# Side-chain changes in a minibinder designed against serine acetyltransferase

The target was bacterial serine acetyltransferase, which acetylates serine in cysteine biosynthesis. The modeled site comprised strands, neighboring loops and helical residues, including a stretch near the C-terminus.

Target sequence: MVMFETLRDDYVRHGRSLTEPAFVSLAVYRYGRWALGLKNPGARWLAGKLYALMKTLILNVTKVWIPPQVRLGRDFHIIHAEGSLSIHPDVVIGDRCGVMHNVTIGTNMGPGAPVIGDDVFIGVNSCVLGPITIGDRVRIGANTAVTTNVPPDSVVIGSPAKIYPSLPIFAAKKKAPAHE

Starting minibinder, 93 residues: MTLEELIEKIKSLPKEKQEEAYELFQIAYAYYSIDDPDYLSSEEVGKNLLIALANVVNDPEIIKEIYDFIDENDEPITDEEFEKIGEVLKKLL

Predicted structure:
């Protein structure tokens, strides 16, 4: 099952701890996503009841809200689960993205939610709003409101938000996977 | 060389160079304060900012002094000094 491989990646990403609140919040999302896809009505009803219970419990502890409709890639990193994270159901997020706390990703007073690429980082107290595209390897700084398209390999900082090219000397260097 | 000496050299530069220095700081700030093995540490970001600022000054002696300073220190910039750099550079503009 693709879900279990994704959960394994999430487990490793969050410090190999089954009780890490960030991992638990993400695992509940993954379970909810899987439950939405069940074809047997009885199984879907039962899985849905379990999801509702788990979601209610973990949401009240972590304030991390990722609706199961969200299309979320592998290896997502919720760096601090003790602050809020709010994601609109229509959001798409690619692989290996990371978010700090107090982040909102949603619509901007109209139709359309963000489509976010791979390897994107979103800093604390930031928001990404509206029918916009965030390119791959974008870094959004702290306290930044992003309401316009952002090309790949960019840094977005400031109020008002300004887009800069990413500089190699500051870019995170990804280590080789452990299985290599 | 001290961080104070680097800042004083930047203060003597033309405004366009001071603007370049502040933009480099803003970019560095976007990477700062993430304590996670998949991202640069605050120490690494601090070292890279010092190198970038030394290159804006573009004085071979200053550049050498900054590399020597980095080699001697595991954490060449504290969190407080990092924020001070930003405040000073912003005020120049």

All structures and effects were computed by structure prediction rather than measured. Each step was made on, and compared with, the best design so far, termed the template. Changed residues belong to the binder, and their contact partners to the target.

## Step 1. Asn48→Ser

Asn48, in helix 3, had no assignable contacts because the starting design could not be placed reliably on the target. Modeling suggested that, upon Asn48→Ser, the binder lost affinity. Its placement remained uncertain, leaving no structural explanation.

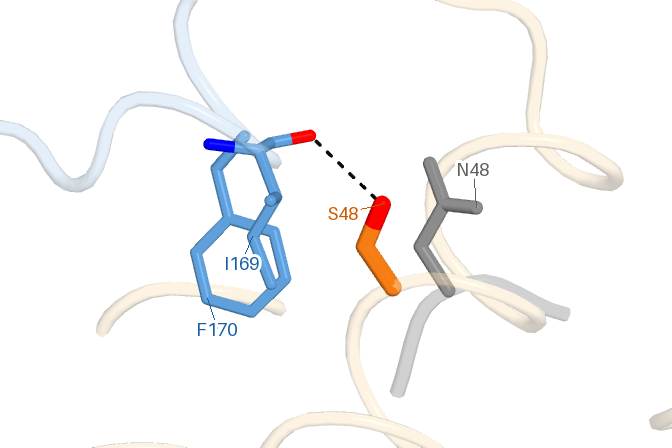
Asn48→Ser (old side chain gray, new orange) with target Ile169 and Phe170 (blue). In every panel, a dashed line is a polar contact in that particular model; the text counts only contacts that most of the models share.

## Step 2. Tyr29→Lys

Tyr29, in helix 2, likewise had no defined partners. Judged against the template, Tyr29→Lys conferred improved predicted binding and was carried forward. The binder now adopted a defined position, with Lys29 against target Ile157. Lysine's flexible hydrocarbon stem may have fitted where a rigid ring could not.

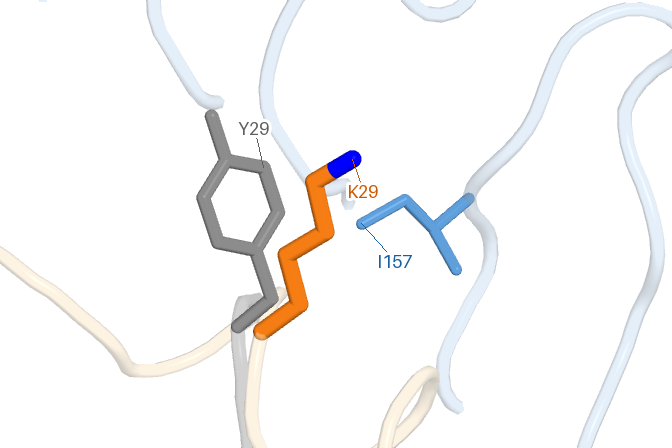
Tyr29→Lys with target Ile157.

## Step 3. Ile34→Leu

Loop residue Ile34 rested against target Phe121. The modeled complex suggested that Ile34→Leu left binding about the same, and the template was kept. Leu34 found no stable partner, and binder Tyr39 also lost contact with Phe121, implying that these contacts contributed little at this stage.

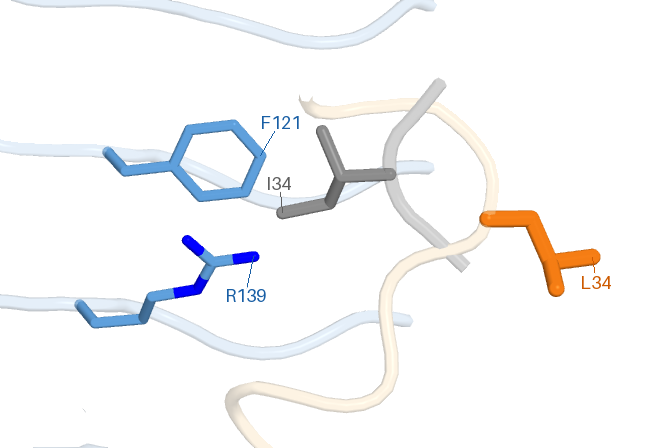
Ile34→Leu with target Phe121 and Arg139.

## Step 4. Leu24→Gln

Leu24, in helix 2, only grazed target Leu167 and Phe170. In comparison to the template, the binder carrying Leu24→Gln showed a large loss of predicted affinity. No reliable binding mode remained. A polar amide was probably unsuited to this hydrophobic edge, or to the binder's own packing.

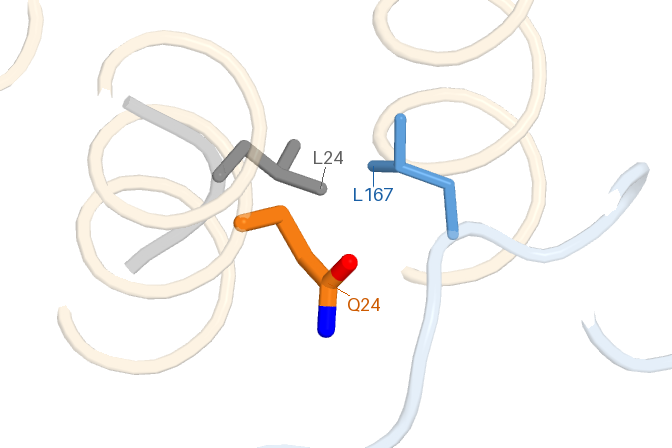
Leu24→Gln with target Leu167.

## Step 5. Glu23→Asp + Ile27→Gln + Tyr31→Arg

Along helix 2, Glu23 touched target Tyr164, while Ile27 lay against Tyr164, Leu167 and Phe170. Binder Tyr31 contacted Arg139, Val155, Phe170 and Ala171 and hydrogen-bonded to Ser166. The combination was predicted to be strongly affinity-reducing. The complex became poorly defined, plausibly because polar groups now faced a hydrophobic surface, although this step isolated no single change.

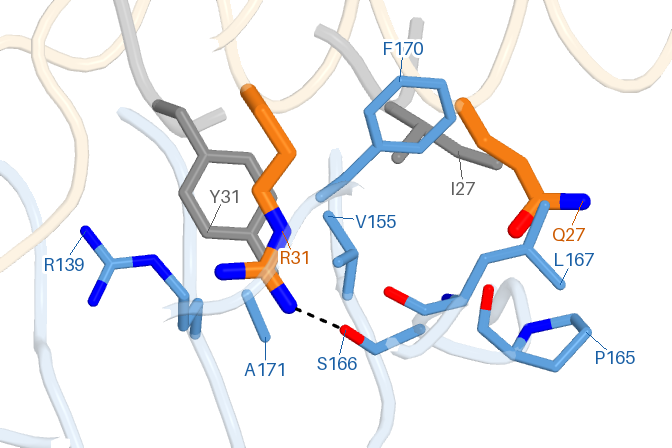
Ile27→Gln + Tyr31→Arg with target residues including Arg139, Val155, Leu167 and Phe170.

## Step 6. Leu24→Glu

Leu24 still sat at the margin of target Leu167 and Phe170. Modeling suggested that, upon Leu24→Glu, the binder lost much of its affinity. As with glutamine, its position became uncertain, pointing to lost hydrophobic character more than to charge itself.

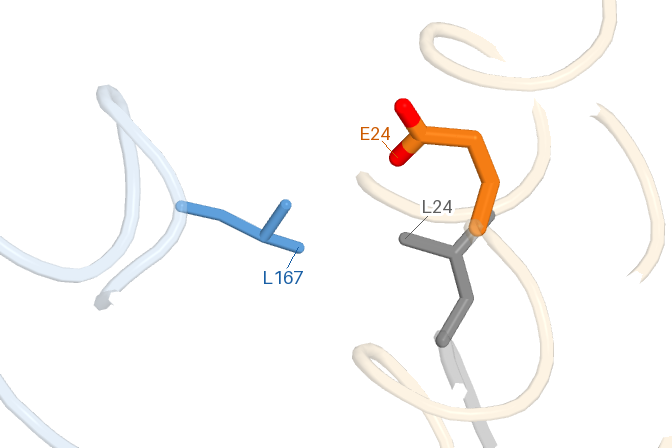
Leu24→Glu with target Leu167.

## Step 7. Tyr31→Ile

Tyr31 spanned target Arg139, Val155, Phe170 and Ala171, with a hydrogen bond to Ser166. Judged against the template, Tyr31→Ile conferred diminished predicted binding. The variant could not be placed with confidence. Hydrophobicity alone seemed insufficient here, since isoleucine lacks tyrosine's reach, flat ring and hydroxyl.

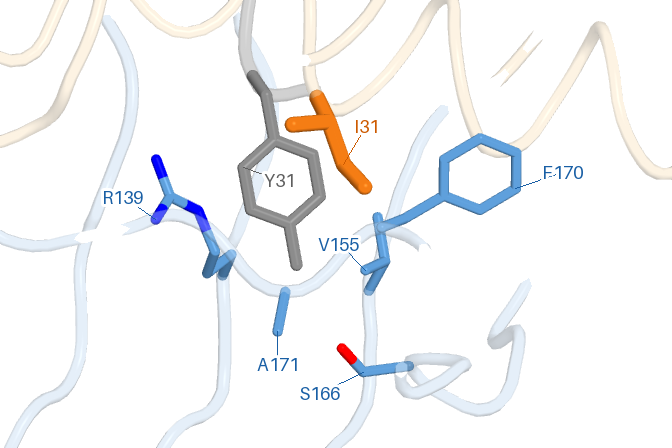
Tyr31→Ile with target Arg139, Val155, Ser166, Phe170 and Ala171.

## Step 8. Glu23→Asp

Glu23 lay against target Tyr164. The modeled complex suggested that Glu23→Asp tightened binding, and the change entered the template. Asp23 touched the same residue, so the contacts did not explain the gain. The result implicated the other two changes in the loss at step 5.

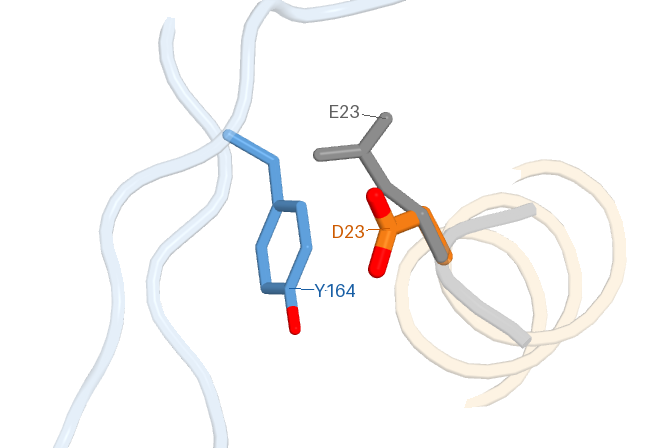
Glu23→Asp with target Tyr164.

## Step 9. Gln26→Met

Gln26, in helix 2, also contacted target Tyr164. In comparison to the template, the binder carrying Gln26→Met showed a gain in predicted affinity and became the new template. Met26 reached both Ile157 and Tyr164. This nonpolar bridge apparently outweighed a lost contact between binder Asp38 and target Arg13.

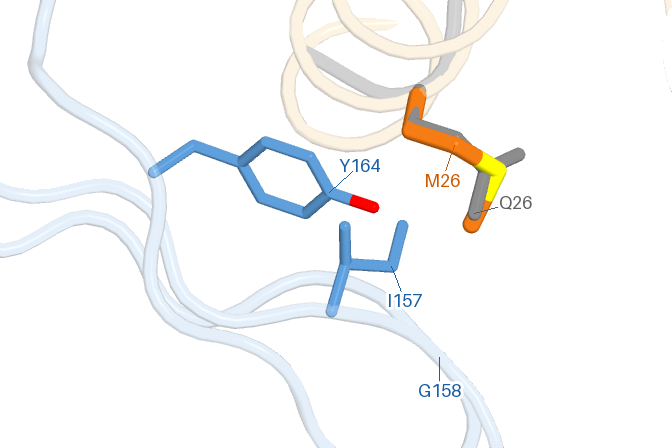
Gln26→Met with target Ile157, Gly158 and Tyr164.

## Step 10. Asn48→Ser

Asn48 now touched target Ile169 and Phe170 and hydrogen-bonded to the Ile169 backbone. Asn48→Ser was predicted to be affinity-reducing. Serine retained both partners and the hydrogen bond, so the cause was not evident, although the direction agreed with step 1.

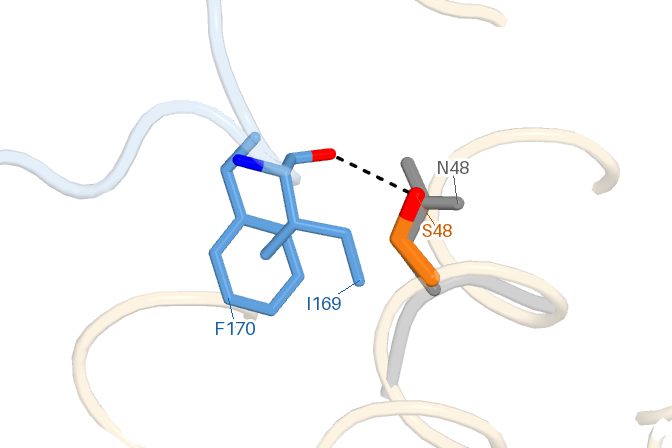
Asn48→Ser with target Ile169 and Phe170.

## Step 11. Asp23→Glu + Asp35→Glu + Leu40→Pro

In this template, Asp23 touched target Tyr164 and formed a salt bridge with Lys162. In the binder's loop, Asp35 lacked a stable partner and Leu40 contacted Phe170. Modeling suggested that, upon these changes, the binder lost affinity.

Glu23 kept Tyr164 but lost the salt bridge, Glu35 hydrogen-bonded to His80, and Pro40 merely brushed Phe170, Ala172 and Lys174. Binder Asp38 gained a backbone hydrogen bond with Lys174, while binder Tyr39 exchanged Ile79 for Lys173. The new contacts may not have offset reversing step 8 and reducing coverage of Phe170.

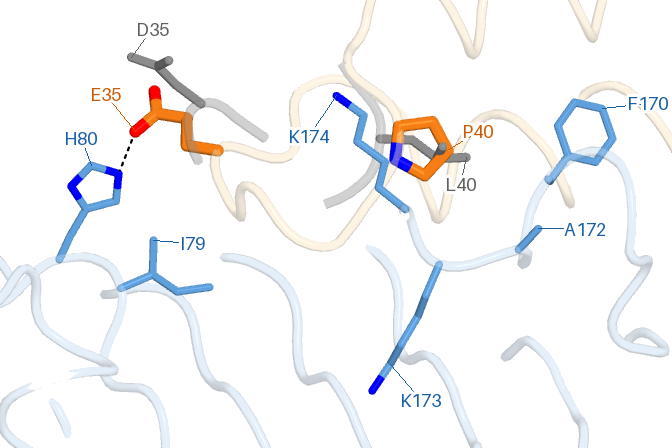
Asp35→Glu + Leu40→Pro with target residues including His80, Phe170, Ala172 and Lys174.

## Step 12. Leu24→Phe + Ile27→Phe + Ala30→Val

Leu24 bordered target Leu167 and Phe170, and Ile27 contacted both, along with Tyr164. Binder Ala30 touched Ile157 and made a backbone hydrogen bond to Arg139. Judged against the template, the combination conferred greatly diminished predicted binding. No dependable arrangement emerged, suggesting that the added bulk overcrowded helix 2.

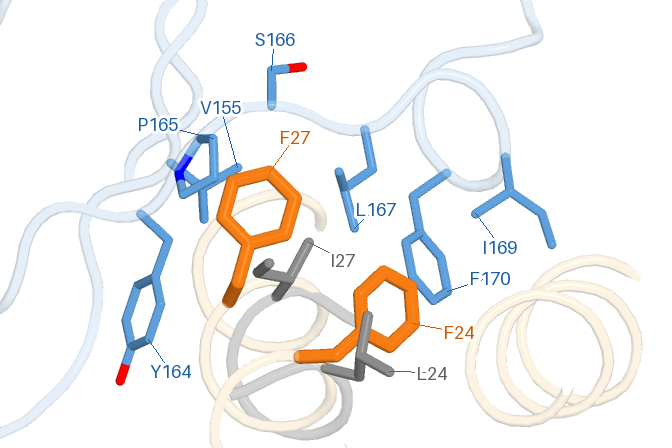
Leu24→Phe + Ile27→Phe, overlaid on the template's pose, with target residues including Tyr164, Leu167 and Phe170.

## Step 13. Leu49→Val

Leu49, in helix 3, made only glancing contact with target Phe170. The modeled complex suggested that Leu49→Val loosened binding markedly. Val49 still grazed Phe170, but binder Ala30 lost its hydrogen bond to Arg139, which binder Ile34 now touched. Binder Tyr39 left Ile79 and Phe121 for Lys173. These remote shifts hinted that leucine supported the packing that positioned helix 2 and the loop.

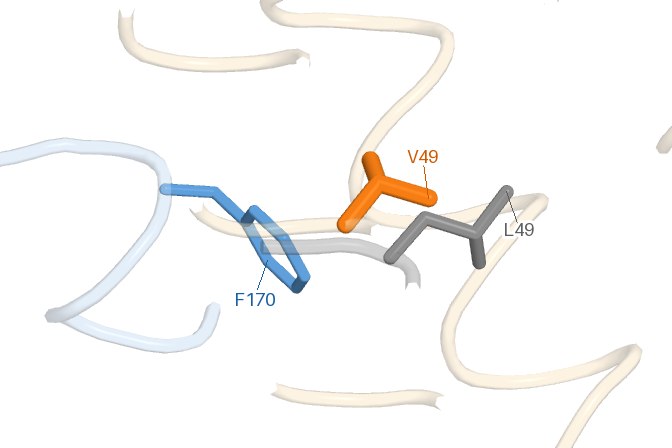
Leu49→Val with target Phe170.

## Step 14. Asp23→Val + Leu40→Lys + Leu49→Ile

Asp23 engaged target Lys162 and Tyr164, while Leu40 and, marginally, Leu49 met Phe170. In comparison to the template, the binder carrying all three changes showed a large loss of predicted affinity.

Val23 kept only Tyr164, and Ile49 rested on Phe170. Lys40 left that ring, touching Ala171 and hydrogen-bonding to the Ile169 backbone. Binder Ala30 traded its Arg139 hydrogen bond for contact with Val155, binder Tyr31 bonded to Ser166, and binder Tyr39 moved from Ile79 to Arg139. The lost salt bridge, the charge at position 40 and β-branching at 49 could each have contributed.

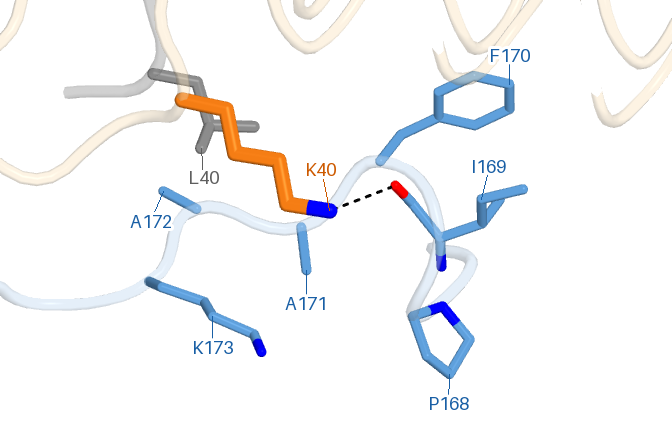
Leu40→Lys with target Pro168 through Lys173.

## Step 15. Met26→Ser

Met26 bridged target Ile157 and Tyr164. Met26→Ser was predicted to be affinity-reducing. Serine, like the original glutamine, contacted only Tyr164, supporting the inference that a long nonpolar side chain helped by also covering Ile157.

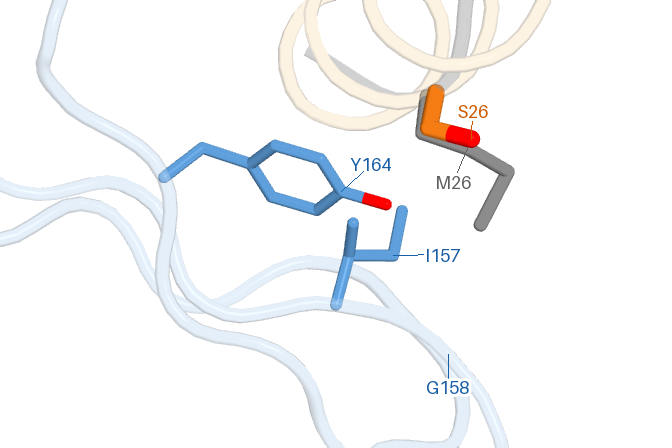
Met26→Ser with target Ile157, Gly158 and Tyr164.

## Step 16. Ile27→Phe

Ile27 sat among target Tyr164, Leu167 and Phe170. Modeling suggested that, upon Ile27→Phe, the binder's affinity fell sharply. The complex lost its definition, probably because the ring did not fit the available space. This change alone could account for step 12, without showing that the other two were harmless.

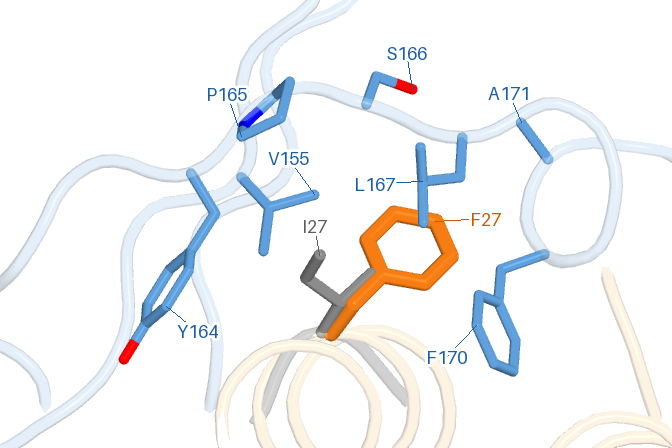
Ile27→Phe, overlaid on the template's pose, with target residues including Tyr164, Leu167 and Phe170.

## Step 17. Asp23→Phe

Asp23 paired with target Lys162 and touched Tyr164. Judged against the template, Asp23→Phe conferred much weaker predicted binding. Phe23 contacted Tyr164 and Pro165, binder Ala30 gained Val155, and binder Tyr31 hydrogen-bonded to Ser166, but the salt bridge was gone. Extra contacts apparently could not replace a short acidic side chain.

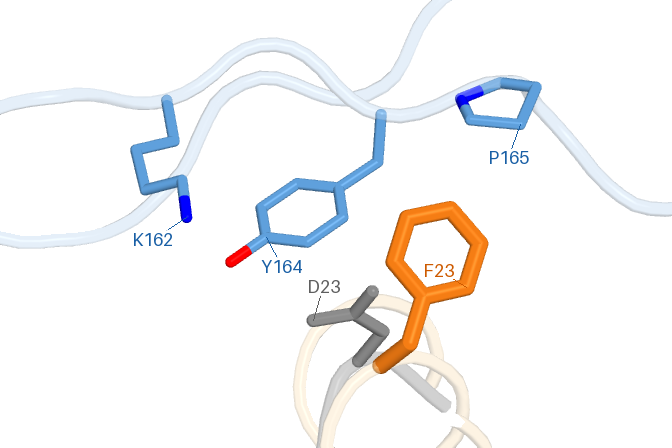
Asp23→Phe with target Lys162, Tyr164 and Pro165.

## Step 18. Leu24→Val + Ile34→Asp + Asn48→Ser

Leu24 skirted target Leu167 and Phe170, Ile34 touched Phe121, and Asn48 contacted Ile169 and Phe170, hydrogen-bonding to the former's backbone. The modeled complex suggested that the combination tightened binding, and all three changes were kept.

Val24 rested on Phe170, Ser48 preserved asparagine's contacts, and Asp34 had no stable partner. In the binder's loop, Asp35 gained His80, Asp36 gained Phe121 and a salt bridge with Arg139, and Tyr39 lost Ile79. Because Asn48→Ser alone had twice been unfavorable, the benefit probably arose from valine's packing, the new loop contacts or both.

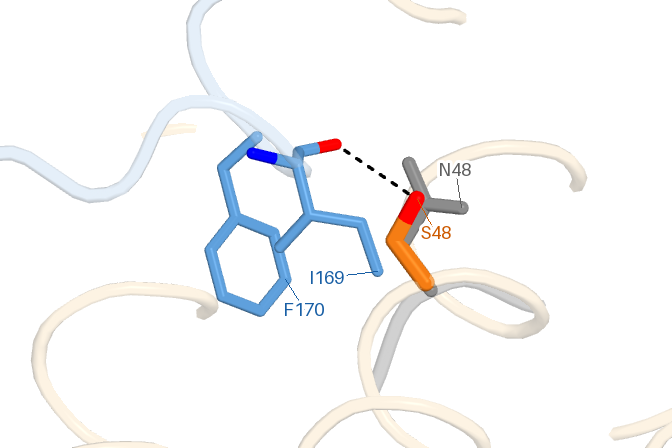
Asn48→Ser with target Ile169 and Phe170.

## Final design and target preferences

The best design came from step 18 and carried Glu23→Asp + Leu24→Val + Gln26→Met + Tyr29→Lys + Ile34→Asp + Asn48→Ser. It was predicted to bind far better than the start, through a confidently modeled interface.

Final sequence: MTLEELIEKIKSLPKEKQEEAYDVFMIAKAYYSDDDPDYLSSEEVGKSLLIALANVVNDPEIIKEIYDFIDENDEPITDEEFEKIGEVLKKLL

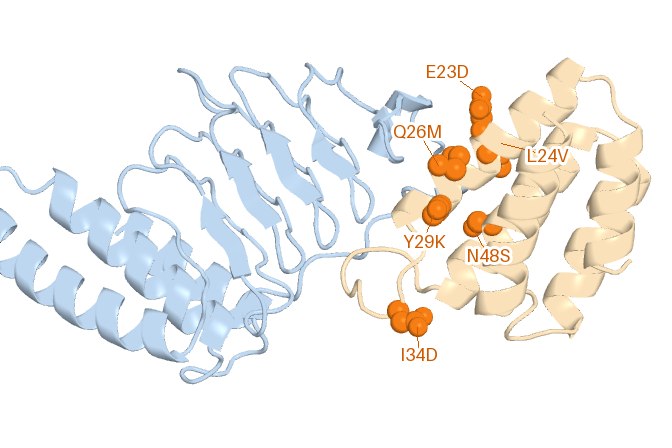
The final complex, with the target pale blue, the binder pale orange and side chains differing from the start as orange spheres.

The predictions favored a binder that surrounded target Phe170 and covered Ile157, Tyr164 and Leu167 with closely fitted, largely nonpolar side chains. Helix 2 carried much of this interface, preferring a short acid at 23, an aliphatic residue at 24, methionine at 26, isoleucine at 27, lysine over tyrosine at 29, and tyrosine at 31. Binder Leu40 and Leu49 also lined Phe170, while the loop's Asp36 and Asp38 paired with target Arg139 and Arg13, respectively, although neither aspartate was varied.

The predictions disfavored polar residues at binder position 24, phenylalanine at 23 or 27, and smaller side chains at 26, 31 or 49. Serine at 48 was unfavorable on its own. Positions 24 and 49 warranted particular care, since residues with only marginal target contact proved among the most sensitive to change.